The target is a DUF721 domain-containing protein from Bacteroidales, and the chain used here may be just one domain of it. DUF marks a domain of unknown function.

Target sequence: MKRTDPEKIGDVLRQTLSNSGLTDRLYETRAINLWPSVVGDEIAALSSRPMIFKRIMTVYVRNAALRQELNMSRSSLVKIINETLGREVITDIRFR

The site lies mostly on target helices, with a short loop stretch at Glu7 and Lys8. Ile9, Leu13, Leu17, Leu22 and Leu26 give it a greasy surface, Gly10, Thr16 and Ser20 add small residues, and Arg14, Arg25 and Arg30 bring positive charge. The structures and the binding outcomes described here are all model predictions, so experiments could show something different.

The binder is a minibinder of 64 residues. Helix 1 and helix 2 supply its contacts.

Starting binder sequence: SLSLKERIEIVANQIEAIIRGLRVLSEEERKAAKEEANEVLEEVRELFPDSIFARLKKAVEDVQ

Backbone model:
Amino acid sequence: MKRTDPEKIGDVLRQTLSNSGLTDRLYETRAINLWPSVVGDEIAALSSRPMIFKRIMTVYVRNAALRQELNMSRSSLVKIINETLGREVITDIRFR
Amino acid sequence: SLSLKERIEIVANQIEAIIRGLRVLSEEERKAAKEEANEVLEEVRELFPDSIFARLKKAVEDVQ
Repeated sequence: MKRTDPEKIGDVLRQTLSNSGLTDRLYETRAINLWPSVVGDEIAALSSRPMIFKRIMTVYVRNAALRQELNMSRSSLVKIINETLGREVITDIRFR
Repeated sequence: SLSLKERIEIVANQIEAIIRGLRVLSEEERKAAKEEANEVLEEVRELFPDSIFARLKKAVEDVQ
């Protein structure tokens, strides 16, 4: 990567984003936005917008039976989210 | 000490400056670069509030 080589604008922009430290935030936002696609619209409507802190996604679900079913699926949900994004964004999901 | 909102604004300003720099390219190079810039902006759409995203898209459109 020499200063005399042409740089494509896309590479410059992606590098600017990477240098800013926002890449982790970008993937967290993508993971949050995936939630309705992963669980379906009915379950998403019964849950809060997810929050991510220290790689743990937290979702509030008032219905106790649904919360229990989601808790039983945590490992599958983590795997689906991370595989869809191609990156290990979260390590666990907690339903509250 | 910078909030996430402040960091997003700083990055948006940097991206806007890079986009405005495309004006020094030839007409054909500008067209290709604008297409590539739009691809990246759509890729990272979720990062930006609507108002900031609109500002960045307008910056690309304004490159002659």

In this starting design, Leu4, Ile8, Val11, Ile15 and Ile18 of helix 1 lie against the target, while helix 2 adds Glu36, Val40, Glu43, Val44 and Leu47. This is the first baseline. Each round makes one or more replacements in the current baseline, which changes only when a round is predicted to improve on it.

What happens when an acidic residue in helix 2 becomes a large aromatic one, Glu43→Trp? In the baseline, the binder's Glu43 forms a salt bridge with the target's Arg14, and its backbone hydrogen-bonds to Arg30.

Prediction: the effect is close to neutral, and the baseline stays as it is. Trp43 lies against the target's Arg14, Leu26 and Arg30, and the backbone hydrogen bond to Arg30 remains. The broad aromatic surface probably makes up for the lost charge pairing.

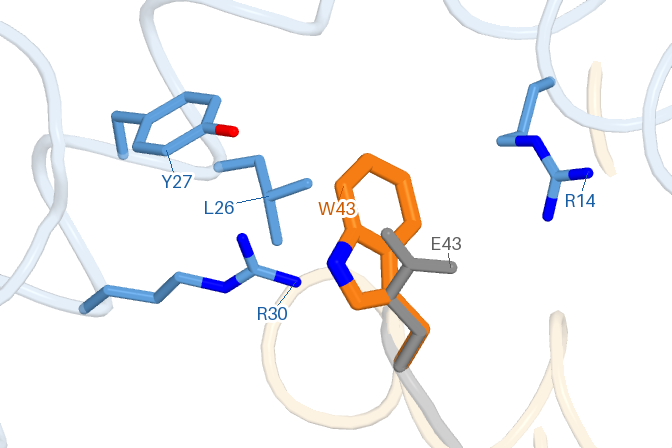
Close-up of the binder's Glu43→Trp, with the old side chain in gray, the new one in orange and the target's Arg14, Leu26, Tyr27 and Arg30 in blue. Throughout, dashed lines are the polar contacts of just the one model drawn; the discussion ignores those that don't recur across predictions.

Can the end of helix 2 take a bulkier, partly polar side chain, Leu47→Tyr? The binder's Leu47 rests on the target's Leu22.

Prediction: the modelled interaction keeps about the same strength, so the replacement is not carried forward. Tyr47 leaves Leu22 and settles on the target's Thr23 and Leu26 instead. Nearby, the binder's Leu4 gains contact with Leu26 and Thr29, and its Arg7 comes up against Arg25. One set of contacts seems to be exchanged for another of similar worth.

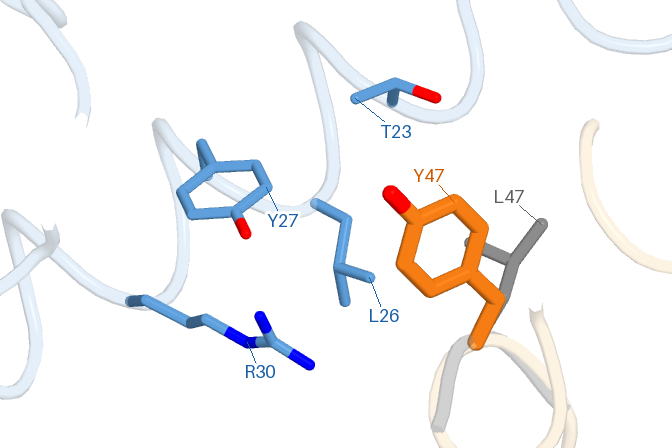
Close-up of the binder's Leu47→Tyr, the old binder laid onto the new pose, with the target's Thr23, Leu26, Tyr27 and Arg30.

What does a long, positively charged side chain do in the middle of helix 1, Val11→Arg? The binder's Val11 is a small greasy residue set against the target's Ser20 and Leu22.

Prediction: the replacement is computed to be strongly unfavorable, and the baseline stands. The model no longer places the binder reliably, so no new contacts can be read. A likely reason is that arginine is too large and too polar for a spot that valine fills against a leucine and a small serine.

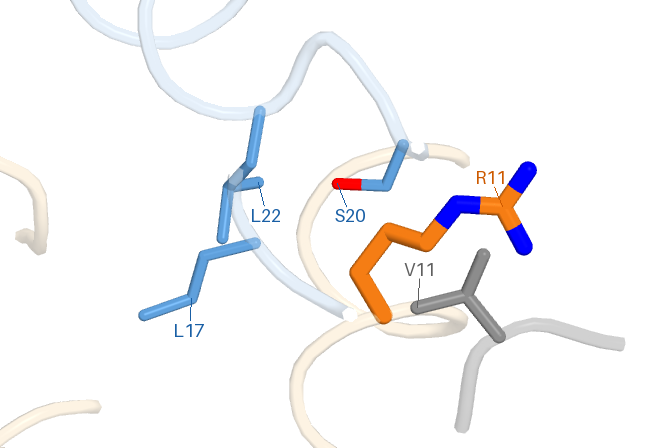
Close-up of the binder's Val11→Arg, with the target's Leu17, Ser20 and Leu22.

Does the shape of a greasy side chain matter one turn further along, in Ile15→Leu? The binder's Ile15 sits on the target's Leu13 and Leu17, near the center of the contact surface.

Prediction: binding is neither boosted nor diminished to any real degree, and isoleucine stays in the baseline. Leu15 keeps both leucine contacts and adds the target's Thr16. Elsewhere, the binder's Glu29 moves onto Pro6 while its Ala33 lets go of Ile9. The two side chains are equal in size and greasiness, which fits so small an effect.

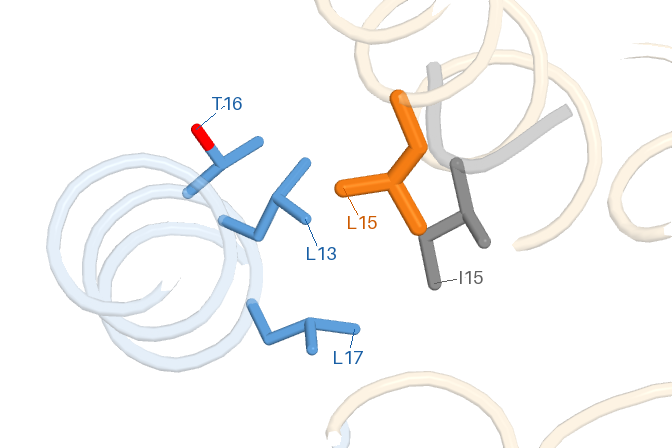
Close-up of the binder's Ile15→Leu, with the target's Leu13, Thr16 and Leu17.

What if four positions change together, Arg7→Lys, Leu22→Ser, Glu36→Leu and Glu43→Arg? In the baseline, the binder's Arg7 only grazes the target's Leu22, and the binder's own Leu22, in the loop after helix 1, covers Ile9. Glu36 touches Ile9 and Gly10, and its side chain hydrogen-bonds to the backbone of Gly10. Glu43 has its salt bridge with Arg14 and its backbone hydrogen bond to Arg30.

Prediction: the set is expected to destabilize the complex severely, and none of it is kept. The binder's placement becomes unreliable, so the contacts cannot show which replacement does the harm. The set does remove a greasy loop contact and put a positive charge where Glu43 faces an arginine, and either could contribute.

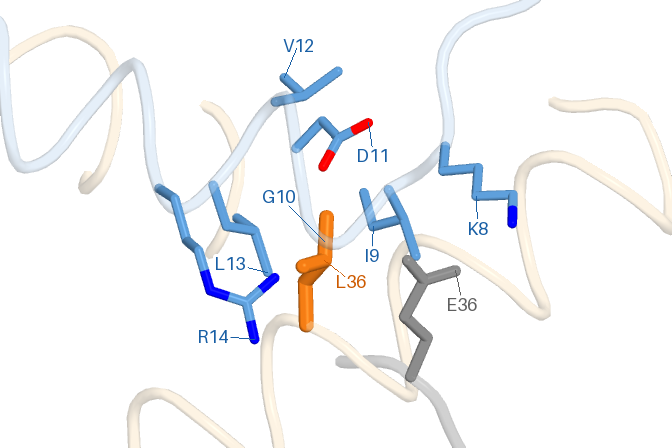
Close-up of the binder's Glu36→Leu, the variant laid onto the earlier design's pose, with the target's Lys8, Ile9, Gly10, Asp11, Val12, Leu13 and Arg14.

Does it matter which positive residue sits in helix 2 at a position away from the target, Arg45→Lys? The binder's Arg45 has no steady contact with the target.

Prediction: the modelled interaction is about as strong as before, and the baseline keeps its arginine. Lys45 has no steady target contact either. The binder's Glu29 and Ala33 shift onto the target's Pro6, and Ala33 leaves Ile9. The charge is unchanged and the residue sits off the interface, so a flat result is unsurprising.

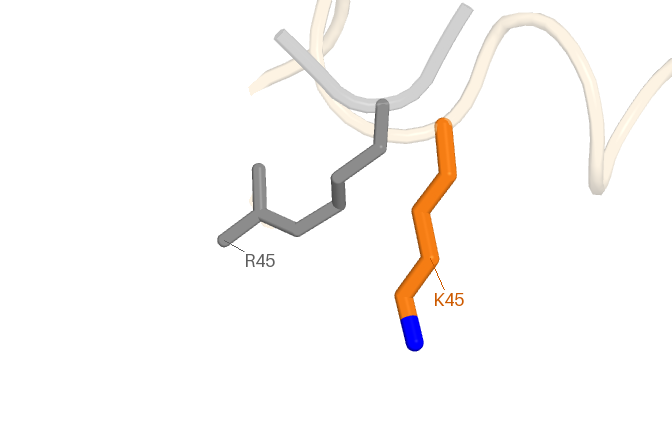
Close-up of the binder's Arg45→Lys, where no target residue is close enough to be drawn.

How does the complex respond to Leu4→Gln, Ile8→Asn, Ala37→Ile and Glu43→Gln made at once? The binder's Leu4 lies against the target's Arg25 and its Ile8 against Leu22. Ala37 makes slight contact with Ile9 and Leu13, and Glu43 holds Arg14 by charge and Arg30 through its backbone.

Prediction: binding is diminished by a large margin, and the baseline is unchanged. Again the model gives no dependable placement for the binder, so the blame cannot be divided. Two greasy residues of helix 1 have turned polar and one negative charge has gone, all of which plausibly weaken the fit.

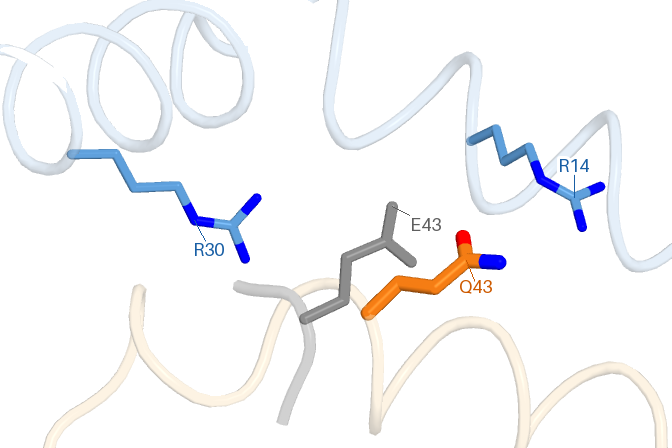
Close-up of the binder's Glu43→Gln, with the target's Arg14 and Arg30.

Is the longer polar side chain needed in helix 1, or will a short one do, as in Gln14→Ser? The binder's Gln14 lies against the target's Thr16.

Prediction: the replacement is computed to be neither favorable nor unfavorable, and glutamine remains. Ser14 just reaches Thr16, and the binder's Ala33 loses its contact with Ile9. The touch on Thr16 probably contributes little, since shortening the side chain costs so little.

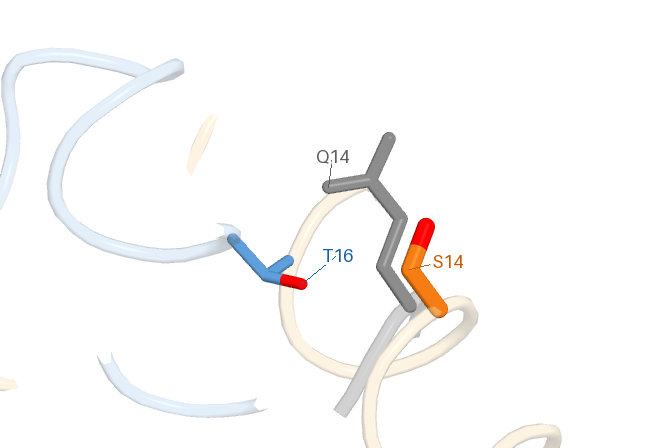
Close-up of the binder's Gln14→Ser, with the target's Thr16.

What follows from reversing a charge in helix 2 with Glu36→Arg? The binder's Glu36 touches the target's Ile9 and Gly10, and its side chain hydrogen-bonds to the backbone of Gly10.

Prediction: the effect is roughly nil, so glutamate stays in the baseline. Arg36 forms a salt bridge with the target's Glu7 and still covers Ile9, but the Gly10 contacts are gone. The binder's Glu29 and Ala33 move onto Pro6, Ala33 leaves Ile9, and the binder's Arg7 comes near the like charge of Arg25. The new charge pair may simply offset the lost hydrogen bond.

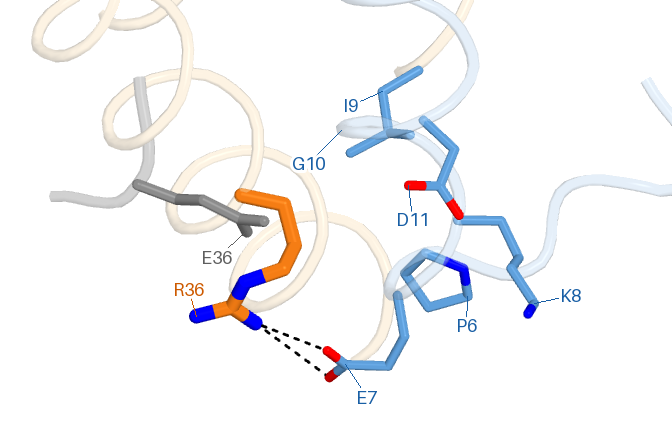
Close-up of the binder's Glu36→Arg, with the target's Pro6, Glu7, Lys8, Ile9, Gly10 and Asp11.

Would leucine serve as well as isoleucine near the end of helix 1, in Ile18→Leu? The binder's Ile18 covers the target's Ile9, Val12 and Leu13.

Prediction: the complex is neither stabilized nor destabilized to a meaningful extent, and the baseline holds. Leu18 keeps Val12 and Leu13 but gives up Ile9, which the binder's Ala33 also leaves. The position remains greasy and of the same size, which may be why the lost contacts cost so little.

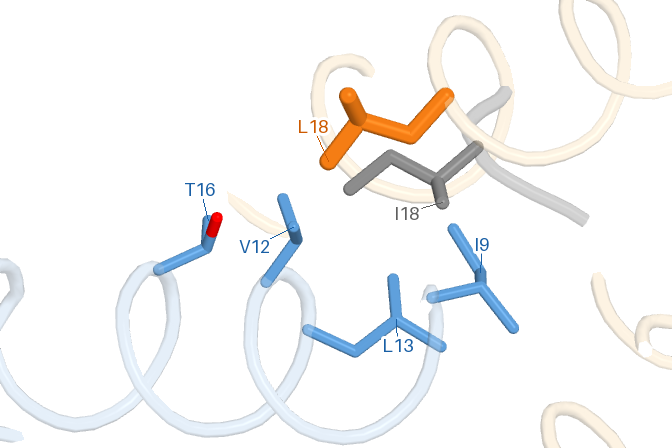
Close-up of the binder's Ile18→Leu, with the target's Ile9, Val12, Leu13 and Thr16.

What do Leu4→Met, Ile15→Leu, Ala37→Ile and Glu46→Trp do in combination? The binder's Leu4 rests on the target's Arg25, Ile15 on Leu13 and Leu17. Ala37 lightly meets Ile9 and Leu13, and Glu46 is at the fringe of Thr29, Arg30 and Asn33.

Prediction: the modelled interaction gets weaker, plainly though not drastically, and all four are dropped. The binder's placement is not reliable enough to give contacts. Ile15→Leu is close to neutral on its own, so the loss more likely involves the other three or their combination. Removing the negative charge of Glu46 beside an arginine is one candidate.

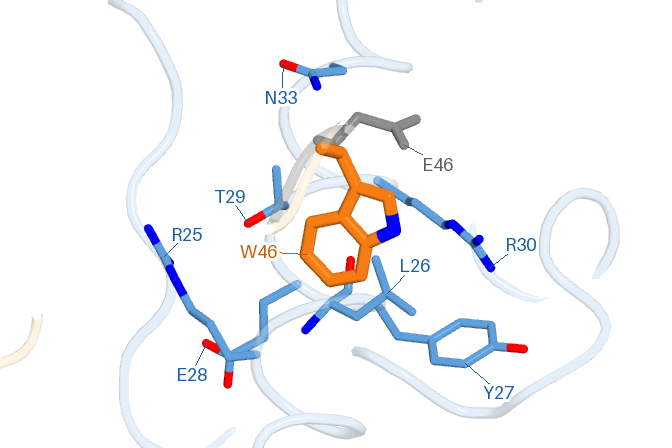
Close-up of the binder's Glu46→Trp, the variant laid onto the earlier design's pose, with the target's Arg25, Leu26, Tyr27, Glu28, Thr29, Arg30 and Asn33.

Does adding a hydroxyl to an aromatic ring change anything in the loop after helix 2, in Phe48→Tyr? The binder's Phe48 makes only marginal contact with the target's Leu17.

Prediction: there is little or no effect on binding, and phenylalanine is retained. Tyr48 reaches Leu17, Leu22 and Leu26. The binder's Leu4 and Ile8 also gain Leu26 and its Ile15 gains Thr16, while Leu47 loses Leu22 and Ala33 loses Ile9. The contacts look richer overall, and they do not explain why the result is flat.

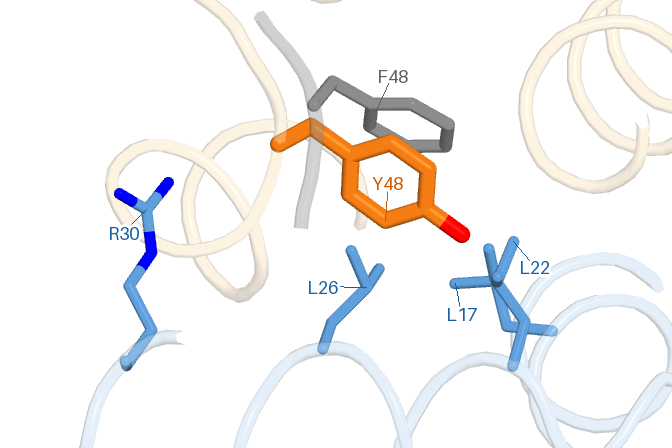
Close-up of the binder's Phe48→Tyr, the old binder laid onto the new pose, with the target's Leu17, Leu22, Leu26 and Arg30.

What happens when the charge flips near the start of helix 1, with Arg7→Glu? The binder's Arg7 does no more than graze the target's Leu22, in a region that also holds the target's Arg25.

Prediction: the effect is positive, and Arg7→Glu enters the baseline. Glu7 forms a salt bridge with the target's Arg25. The binder's Leu47 also gains Thr23, and its Phe48 settles on Leu17. The likely reason is charge, as a negative side chain can pair with Arg25 where a positive one cannot.

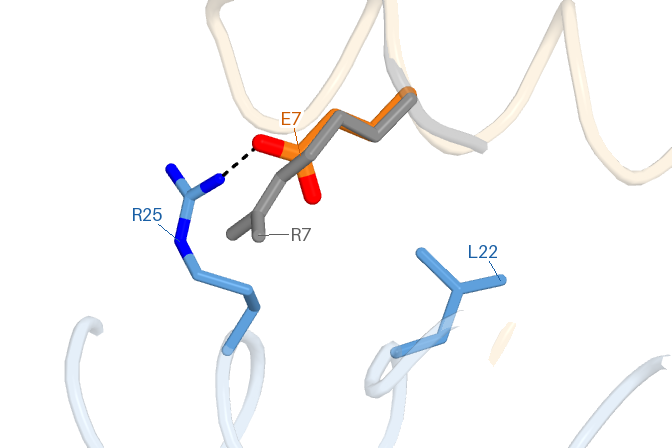
Close-up of the binder's Arg7→Glu, the old binder laid onto the new pose, with the target's Leu22 and Arg25.

With Glu7 in place, can a larger greasy residue at the start of helix 2 find something to hold, as in Ala32→Leu? The binder's Ala32 has no steady contact with the target.

Prediction: the modelled interaction is left about where it was, and alanine stays. Leu32 comes just within reach of the target's Pro6. Meanwhile the binder's Val11 loses Ser20, and Glu36 loses its hydrogen bond to the backbone of Gly10. A marginal greasy touch is probably worth no more than what is lost elsewhere.

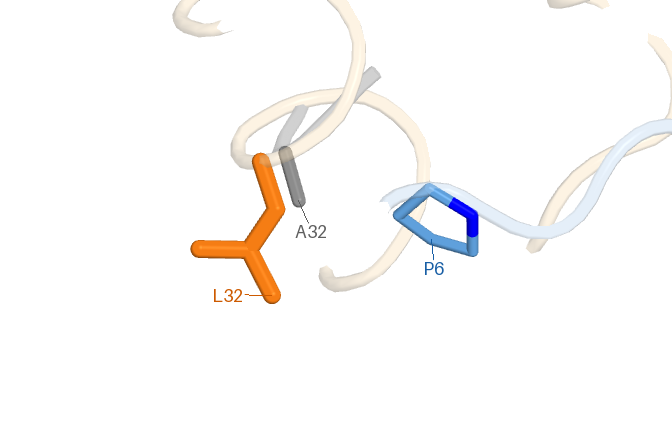
Close-up of the binder's Ala32→Leu, with the target's Pro6.

How does a polar side chain fare in place of a greasy one in helix 2, in Val44→Asn? The binder's Val44 lies on the target's Leu17.

Prediction: the replacement is computed to be favorable, and Val44→Asn joins Arg7→Glu in the baseline. Asn44 still lies on Leu17, with no other change in contacts. The contacts therefore do not explain the gain, which runs against the simple expectation that a leucine prefers a greasy partner.

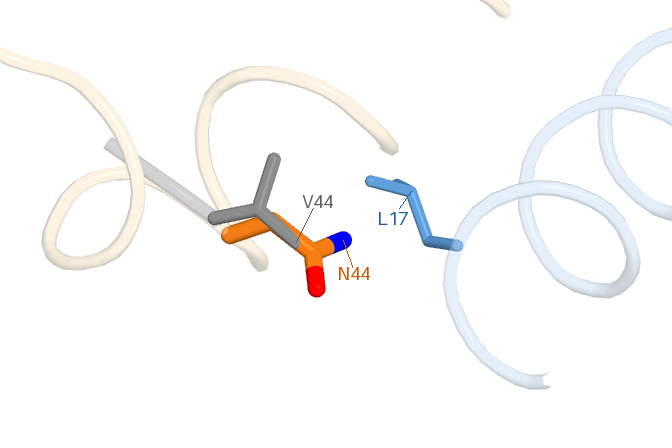
Close-up of the binder's Val44→Asn, with the target's Leu17.

Is a negative charge as welcome one position after Glu7, in Ile8→Glu? The binder's Ile8 sits against the target's Leu22.

Prediction: this strongly destabilizes the modelled complex, and isoleucine stays. Glu8 still lies on Leu22. The binder's Glu7 also touches Gly21, Ile15 touches Thr16 and Leu47 touches Leu17, but Leu4 loses Leu26. The probable cause is a charge placed against a greasy leucine with no positive partner among its contacts.

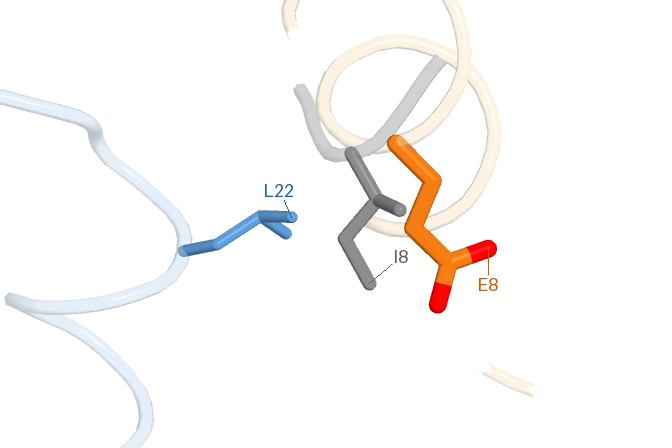
Close-up of the binder's Ile8→Glu, the old binder laid onto the new pose, with the target's Leu22.

What does Gly21→Asn do at the end of helix 1, just before the loop? The binder's Gly21 has no steady contact with the target.

Prediction: binding is expected to stay much the same, so glycine is kept. Asn21 finds no steady target contact either, though the binder's Glu7 now also lies against Arg25. A position that does not meet the target offers the new side chain little to influence directly.

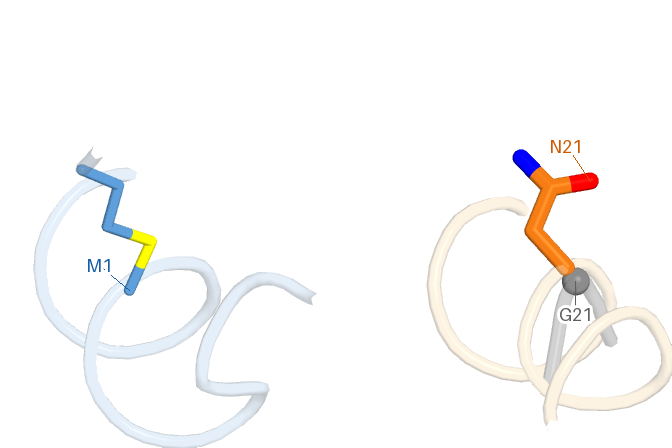
Close-up of the binder's Gly21→Asn, with the target's Met1.

Does a long positive side chain help where a short polar one made little difference, in Gln14→Arg? In the present baseline, the binder's Gln14 has only a faint contact with the target's Thr16.

Prediction: the effect is again near zero, and glutamine remains. Arg14 lies more firmly on Thr16, and the binder's Glu7 gains contact with Arg25. With no charge partner among its contacts, the arginine probably adds little beyond bulk.

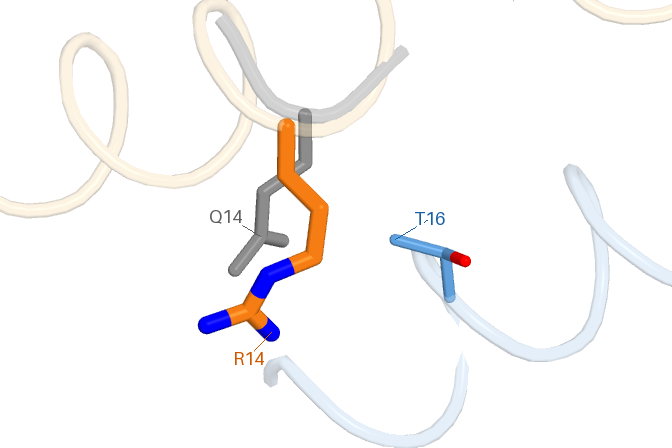
Close-up of the binder's Gln14→Arg, with the target's Thr16.

What comes of Ile10→Leu, Ile15→Leu, Leu22→Tyr and Ser51→Glu made together? The binder's Ile10 in helix 1 and Ser51 in helix 3 have no steady target contact. Ile15 covers the target's Leu13 and Leu17, and the binder's Leu22 covers Ile9.

Prediction: the set boosts binding, and all four replacements enter the baseline. Tyr22 stays on Ile9 and hydrogen-bonds to the backbone of the target's Glu7. Leu15 adds Thr16 to its two leucines, while Leu10 and Glu51 still make no steady contact. The binder's Ile18 gains Thr16, Ile19 gains Leu13 and Leu47 gains Leu26. The new hydrogen bond is a plausible contributor, but no single replacement can be credited.

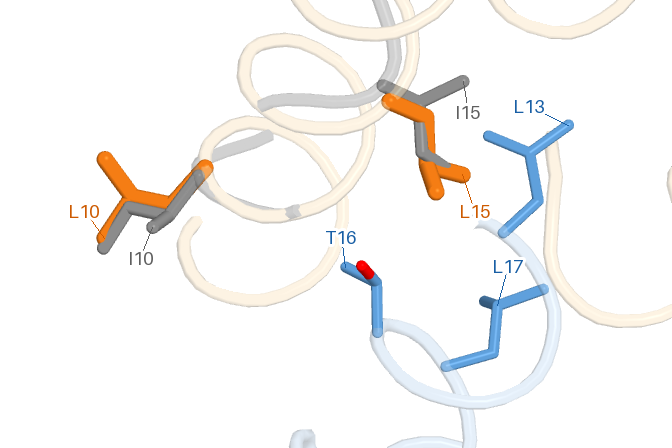
Close-up of the binder's Ile15→Leu and Ile10→Leu, with the target's Leu13, Thr16 and Leu17.

The best design overall is this last baseline, which carries Arg7→Glu, Ile10→Leu, Ile15→Leu, Leu22→Tyr, Val44→Asn and Ser51→Glu. It is predicted to bind far better than the starting design.

Final binder sequence: SLSLKEEIELVANQLEAIIRGYRVLSEEERKAAKEEANEVLEENRELFPDEIFARLKKAVEDVQ

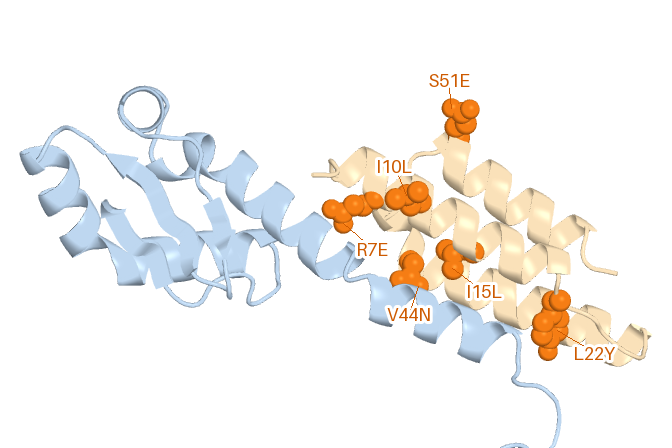
The whole final complex, with the target in pale blue, the binder in pale orange and the side chains that differ from the start as orange spheres.

What, then, does this target want from a binder? The predictions favor a greasy face on helix 1. Ile8 and Val11 meet the target's Leu22, and a charged residue at either position is computed to be very costly. Position 15 wants a greasy residue against Leu13 and Leu17, and leucine does about as well there as isoleucine when tested alone. Position 18 also accepts either. Leu4, on Arg25, Leu26 and Thr29, looks worth keeping, though it was changed only alongside other positions.

Around that face, the predictions favor negative charge opposite the target's arginines. Glu7 pairing with Arg25 has the clearest support, since it was tested alone. In the final model Glu39 and Glu43 pair with Arg14, and Glu46 pairs with Arg30 and hydrogen-bonds to Tyr27. Position 43 is not strictly acidic, as tryptophan is predicted to do about as well. Glu36 can hydrogen-bond to the backbone of Gly10, yet arginine is nearly equal there. In the loop, Tyr22 offers both greasy contact with Ile9 and a hydrogen bond to the backbone of Glu7, though its own share of the gain is unproven.

Some positions look forgiving: 14 tolerates serine or arginine, and 47 and 48 accept tyrosine. Asn44 is predicted to help for reasons the contacts do not show. What to avoid most is charge against Leu22. Stripping several greasy or acidic contacts at once also looks risky, although those combined rounds cannot say which loss matters most.